Engineer: The target is a transporter from the Pseudomonas syringae group, possibly a single domain of it: MKWYPILGVFTLAIMVGANAADKVEVSNLTVTDTASGKIHYIQGTAHNVSGAPLGFVALTFKLYDSEDNVVGNALAVGQGIGTNENYKFSTGTTLEFSRVELSSIETQ

The starting nanobody, numbered sequentially rather than by an antibody scheme, is: QLQLVESGGGLVQAGGSLRLSCTASGSTGPMGWFRQGPGKEREFVAYILSGFGPTYYADSVKGRFTISRDNAKNTLYLQMNSLKSEDTAVYYCAAVPLGLDPTTVWGKGTRVTVSS

Co-folded model of the target and the binder:
């Protein structure tokens, strides 16, 4: 059985918005690949639930191999996200991994 | 493709100052500084959209650190003043490249040690 570096729905019920859950909710976290399989996209939706506009949202993801070693990070940055608006993020990596975890949310 | 090289790290006494630089091998979109302290996860420090801002800072560094960039030199700066032992970390430059490749690029980092 091969890893999920290609197409898949990772329903990560883990720690969605744990770092800033009262400001941003992250949903629909998925990983998709280019046709060549060289780039892996971490995609999803960050919803502004803070009650105010956010000028800046940074999502940091940790990437793990099949032995749960951290093999790297990925970063998605959104700007100018109005009250109750969605930021549909897509960030790429060439690192091979078997699991991705949202590790932090920074807002301003 | 795009490469980022940080410099300017070193050993400094608490209360001192350092200026970090990050030279990109080409034009970039927005850029930022992150850091990873001993036994900690990588955390946000500062972010700048363009050569003229806007800028964003972590609460822990506001008023002490200043991010800037010189687009003619493809260089990002972090002026760090009033350094504290809690600022000890490896500092990483990050950039979002322009064009079709949305992959965030990270530098290898530069080590800052703040001694008491």
């Amino acid at each position: 059985m091969k890893w999920y570096p290609i197409l898949g729905v990772f329903t990560l019920a883990i720690m969605v918005g744990a770092n800033a859950a009262d400001k941003v909710e992250v949903s629909n976290l998925t990983v998709t690949d280019t046709a060549s399989g060289k780039i892996h996209y971490i995609q999803g939706t960050a919803h502004n639930v803070s009650g105010a506009p956010l000028g800046f949202v940074a999502l940091t993801f940790k990437l793990y191999d099949s032995e749960d070693n951290v093999v790297g990070n990925a970063l998605a940055v959104g700007q100018g996200i109005g009250t109750n608006e969605n930021y549909k993020f897509s960030t790429g990596t060439t690192l091979e991994f078997s699991r991705v975890e949202l590790s932090s949310i920074e807002t301003q | 493709q795009l490469q980022l090289v940080e410099s300017g790290g070193g050993l400094v006494q608490a209360g001192g100052s350092l200026r970090l630089s990050c030279t990109a091998s080409g034009s970039t979109g927005p850029m930022g500084w992150f850091r990873q302290g001993p036994g900690k996860e990588r955390e946000f420090v500062a972010y700048i959209l363009s050569g003229f801002g806007p800028t964003y800072y972590a609460d822990s560094v506001k008023g002490r650190f200043t991010i800037s960039r010189d687009n003619a030199k493809n260089t990002l700066y972090l002026q760090m003043n009033s350094l504290k032992s809690e600022d000890t970390a490896v500092y990483y430059c990050a950039a979002v490249p322009l064009g079709l490749d949305p992959t965030t690029v990270w530098g290898k980092g530069t080590r800052v040690t703040v001694s008491s």

Analyst: Every structure and binding effect we discuss is predicted by computation, not measured.

Engineer: The first step is P30->A/T103->Q, in the binder's CDR1 and CDR3 loops. What happens?

Analyst: It scores below the starting design. Binder T103 rests against target G92 and T93, while P30 has no lasting contact. The variant cannot be placed reliably on the target. A longer glutamine may fit poorly there, but losing proline's stiffness could also matter.

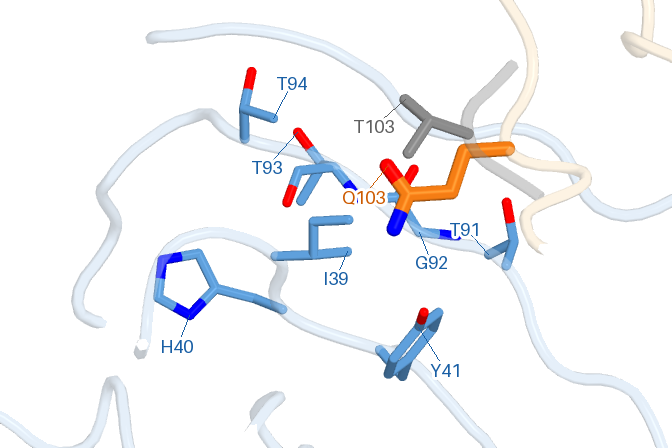
T103->Q overlaid on the earlier pose near target G92 and T93, with the old side chain gray, the new one orange and target residues blue. Throughout, dashed lines are the polar contacts of just the one model drawn; the text follows the consensus of the predictions, so the two can differ.

Engineer: Back on the starting design, what about Y47->W/P102->M/T104->W?

Analyst: That is expected to hurt binding. Binder Y47 lies against target F56 and V77, P102 grazes the strand around target G92, and T104 hydrogen-bonds to the backbone of target L75. With all three enlarged, no dependable pose emerges, which suggests crowding without showing where.

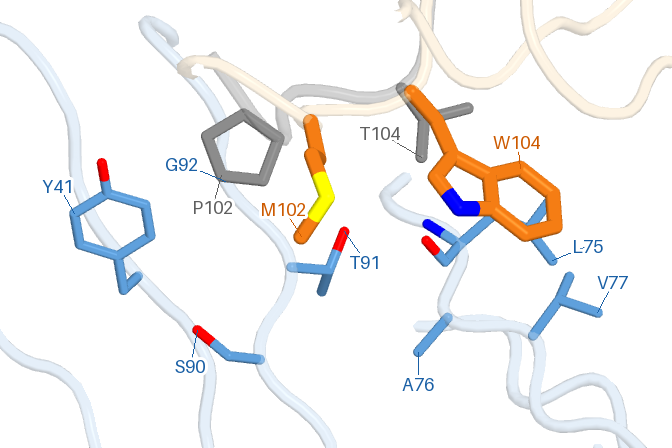
T104->W and P102->M overlaid on the earlier pose, near target Y41, L75 and G92.

Engineer: How does L49->F/D101->R fare?

Analyst: It is predicted to boost binding greatly and becomes the running best. In CDR2, binder L49 meets only target Q79, whereas F49 also reaches F56 and V77. Binder D101 merely brushes target I39, but R101 lies against target Y41, and neighboring P102 gains a backbone-to-backbone hydrogen bond with target G92. Phenylalanine plausibly covers more hydrophobic surface, and arginine suits an aromatic partner, though neither can be credited alone.

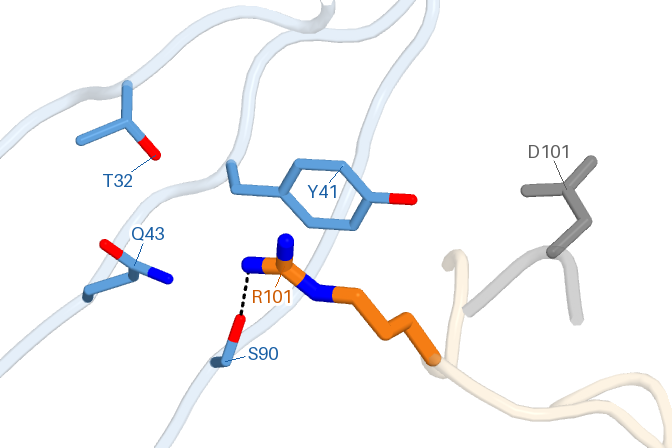
D101->R near target Y41 and Q43, with the old binder overlaid on the new pose.

Engineer: And adding Y47->I/Y56->W/P102->S to that?

Analyst: This variant scores below the running best. Binder I47 still meets target F56 and V77. W56 keeps the tyrosine's packing but loses its hydrogen bond to the target G55 backbone, and S102 loses the bond to target G92. Binder R101 also stops packing against target Y41. New contacts from binder V96, L100 and T103 apparently fail to compensate.

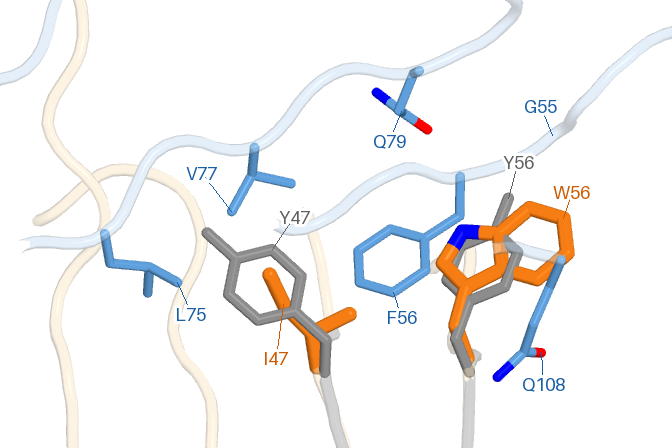
Y56->W and Y47->I beside target G55, F56 and V77.

Engineer: What does T104->S do alone?

Analyst: It is expected to help, and it carries forward. Both residues hydrogen-bond to target T91 and the backbones of L75 and G92. Packing moves from target A74 to L75, while binder E41 loses its packing against target K62. Dropping the methyl while keeping the hydroxyl may let the loop settle more comfortably.

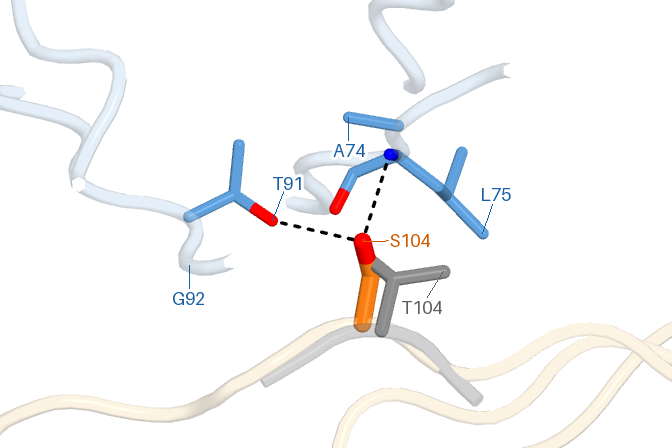
T104->S among target A74, L75, T91 and G92.

Engineer: What follows from F49->T/R101->E?

Analyst: The pair is predicted to diminish binding. Binder T49 only skims target Q79, giving up the ring's reach to F56 and V77. E101 loses both the packing and the backbone hydrogen bond that R101 now makes with target Y41. Either loss could be responsible.

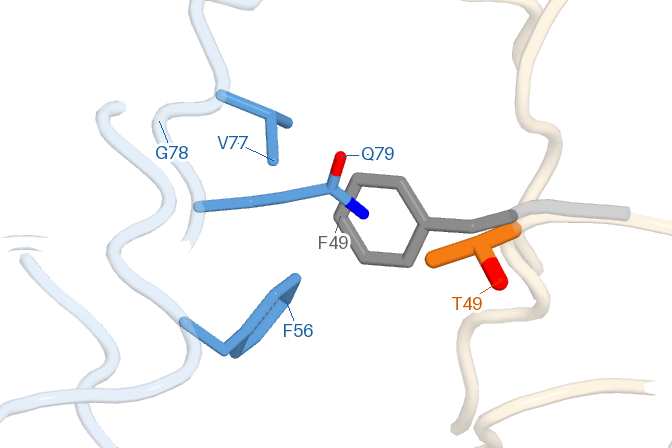
F49->T beside target F56, V77 and Q79.

Engineer: And P30->S/G51->S/V96->I?

Analyst: That scores above the running best and replaces it. Binder positions 30 and 51 make no stable target contact before or after. In CDR3, V96 touches target L75, and I96 extends to V77 too. The extra carbon may fill a hydrophobic gap, although the serines could contribute through loop shape.

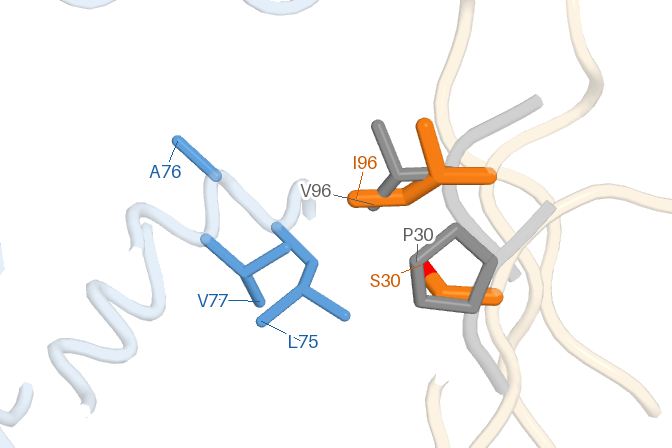
V96->I and P30->S, with target L75, A76 and V77.

Engineer: How about Y47->D/Y56->E, at either end of CDR2?

Analyst: It is expected to be a far weaker binder. The two tyrosines together cover target G55, F56, V77 and Q108, and the variant has no trustworthy pose. Acids probably cost too much to bury against this largely nonpolar patch, and they offer less surface than rings.

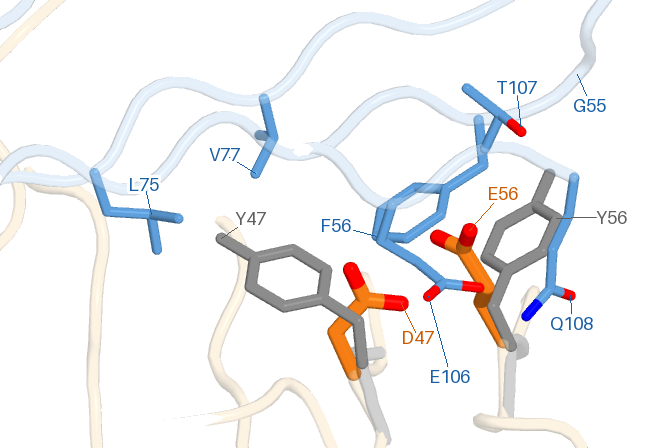
Y56->E and Y47->D overlaid on the earlier pose, near target F56, V77 and Q108.

Engineer: Within CDR3, what comes of P97->F/L100->P/P102->L?

Analyst: It scores far below the running best. Of these binder residues, only P102 has a steady contact, its backbone bond to target G92. The variant's placement is uncertain. Removing two prolines and introducing another may reshape the loop.

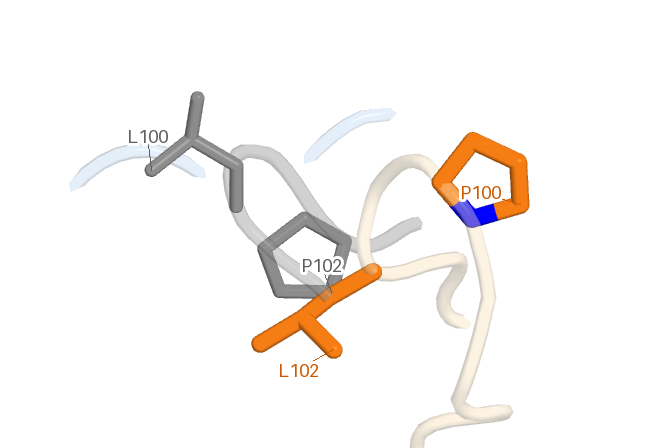
P102->L and L100->P overlaid on the earlier pose, with no target residue close enough to draw.

Engineer: What about I96->M?

Analyst: Predicted binding is essentially unchanged, so I96 stays. Methionine reaches the same target residues, L75 and V77, although binder Y56 loses its packing against target G55. This spot seems to accept either hydrophobic shape.

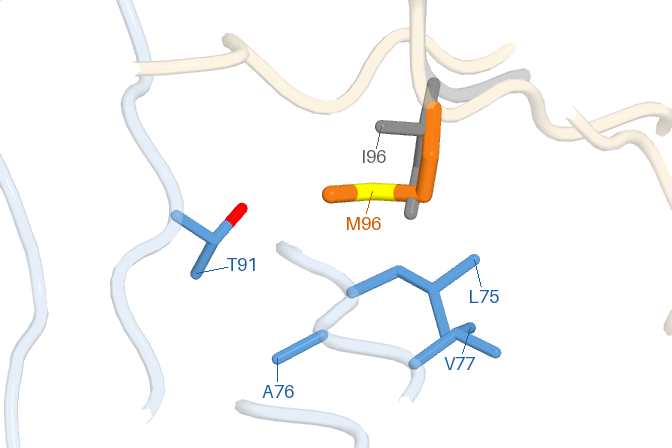
I96->M beside target L75 and V77.

Engineer: And P102->L by itself?

Analyst: That is expected to hurt badly. With proline, the binder's backbone bonds to target G92; with leucine, no convincing pose appears. Proline's ring may help hold the backbone ready for that bond, at least in this sequence.

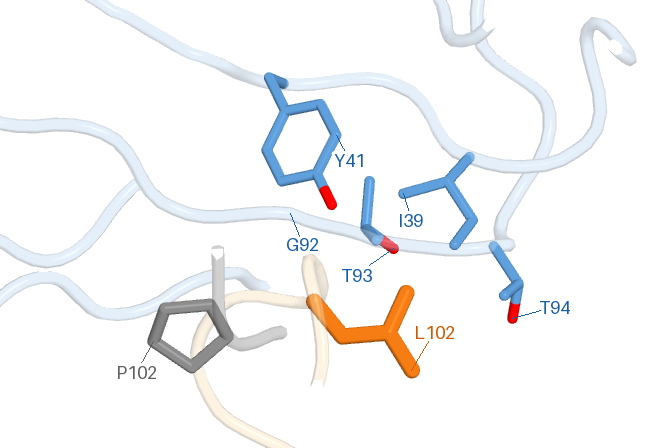
P102->L overlaid on the earlier pose, near target Y41, G92 and T93.

Engineer: What happens with G29->Y/P102->L?

Analyst: It scores about level with the running best, which stays. Binder L102 keeps the bond to target G92, and Y29 grazes target Q79, where glycine had no regular contact. Binder F34 gains target T60, while I96 loses its packing against target L75 and V77, and R101 against target Y41. The tyrosine apparently offsets the leucine's cost, but these contacts don't explain how.

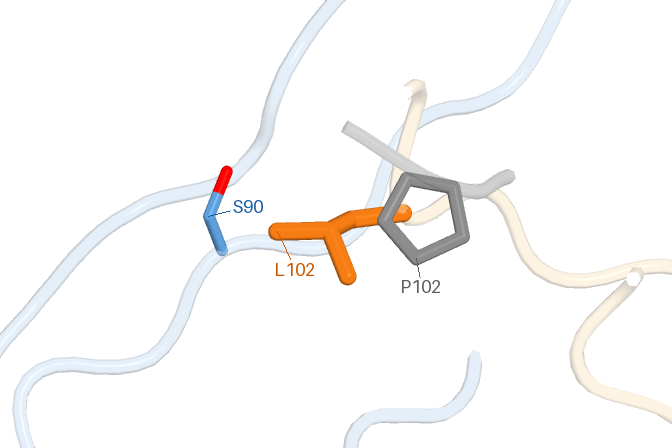
P102->L with target S90.

Engineer: How does P54->I/R101->S/T103->A compare?

Analyst: It is expected to be a weaker binder. Yet binder position 54 still skims target Q79, S101 keeps the backbone bond and packing with target Y41, and A103 still meets target G92. The contacts leave this drop unexplained.

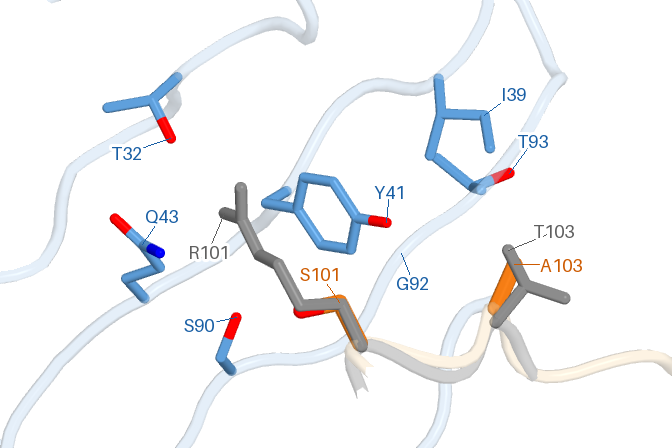
R101->S and T103->A near target Y41, G92 and T93.

Engineer: What does binder S104->H do?

Analyst: It is predicted to diminish binding sharply. The serine hydrogen-bonds to target L75, T91 and G92, while the histidine variant finds no reliable position. Since serine and threonine both fit, a ring is probably too bulky for this space between target strands.

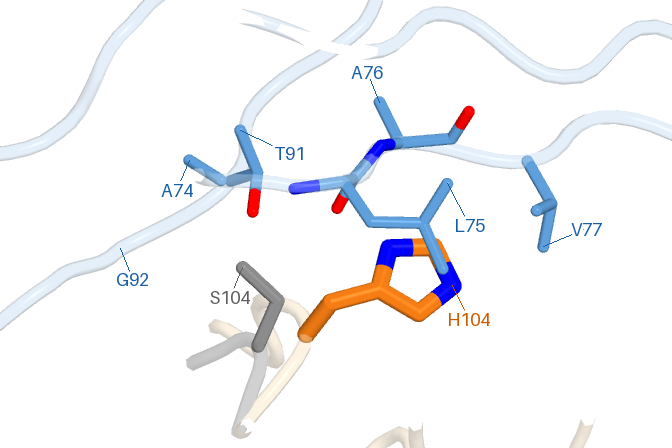
S104->H overlaid on the earlier pose, among target L75, T91 and G92.

Engineer: And Y47->N/F49->W/S104->R?

Analyst: This step scores far below the running best. It replaces two binder rings that cover target F56 and V77, along with the hydrogen-bonding serine, and leaves the pose unresolved. Arginine may crowd that site as histidine seems to, but the other changes could also hurt.

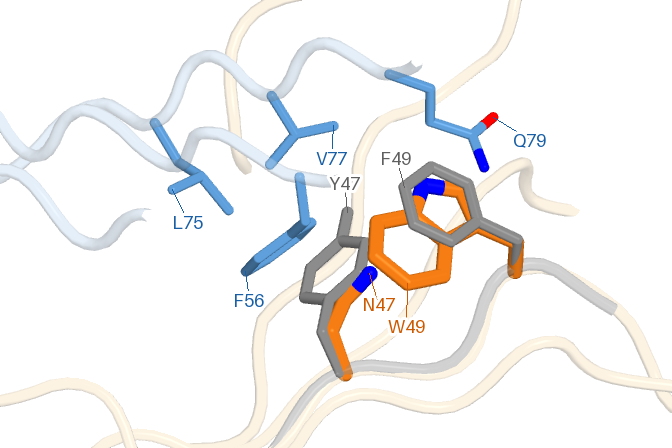
F49->W and Y47->N overlaid on the earlier pose, near target F56, V77 and Q79.

Engineer: What about P54->N/P102->L?

Analyst: The pair is expected to hurt greatly. The binder shifts, N54 loses proline's faint touch on target Q79, and L102 loses the bond to target G92. Binder R101 also stops packing against target Y41. Unlike G29->Y, the change at 54 apparently cannot offset the leucine.

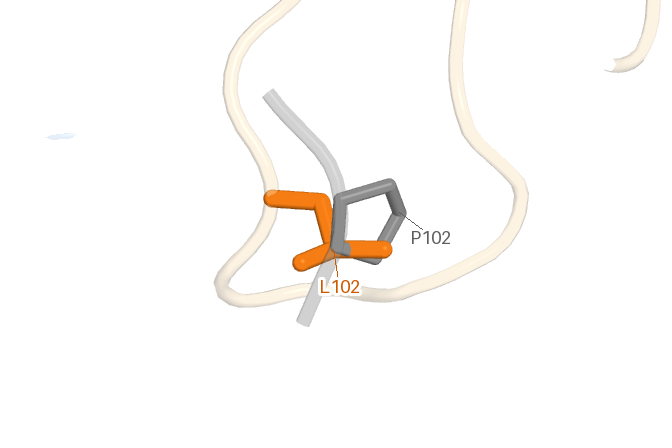
P102->L with the old binder overlaid on the new pose and no target residue close enough to draw.

Engineer: Which design is best overall?

Analyst: The one carrying P30->S/L49->F/G51->S/V96->I/D101->R/T104->S. Its interface is confidently modelled, and it is expected to be a far stronger binder than the start: QLQLVESGGGLVQAGGSLRLSCTASGSTGSMGWFRQGPGKEREFVAYIFSSFGPTYYADSVKGRFTISRDNAKNTLYLQMNSLKSEDTAVYYCAAIPLGLRPTSVWGKGTRVTVSS

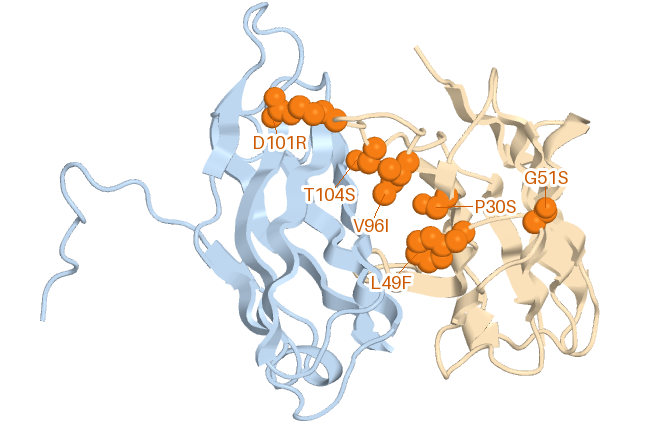
The whole final complex, with the target pale blue, the binder pale orange and side chains that differ from the start as orange spheres.

Engineer: So what does this target want from a binder?

Analyst: The predictions favor hydrophobic cover over target F56, L75 and V77. That means aromatic rings at binder 47, 49 and 56, and isoleucine or methionine at 96. The framework supports them: binder F34 and W106 meet target L75, F44 meets target F56, and E41 forms a salt bridge with target K62.

They also favor a CDR3 that hydrogen-bonds along the target's strands. Binder 104 does best as serine, small and bearing a hydroxyl. Arginine is favored at 101, against target Y41, though it is never changed alone. Proline is the safest choice at 102 for the backbone bond to target G92, with leucine tolerated only alongside binder Y29.

The predictions argue against bulk at binder 104 and, from combined changes only, against acids or small polar residues replacing the rings at 47, 49 and 56, or an acid at 101.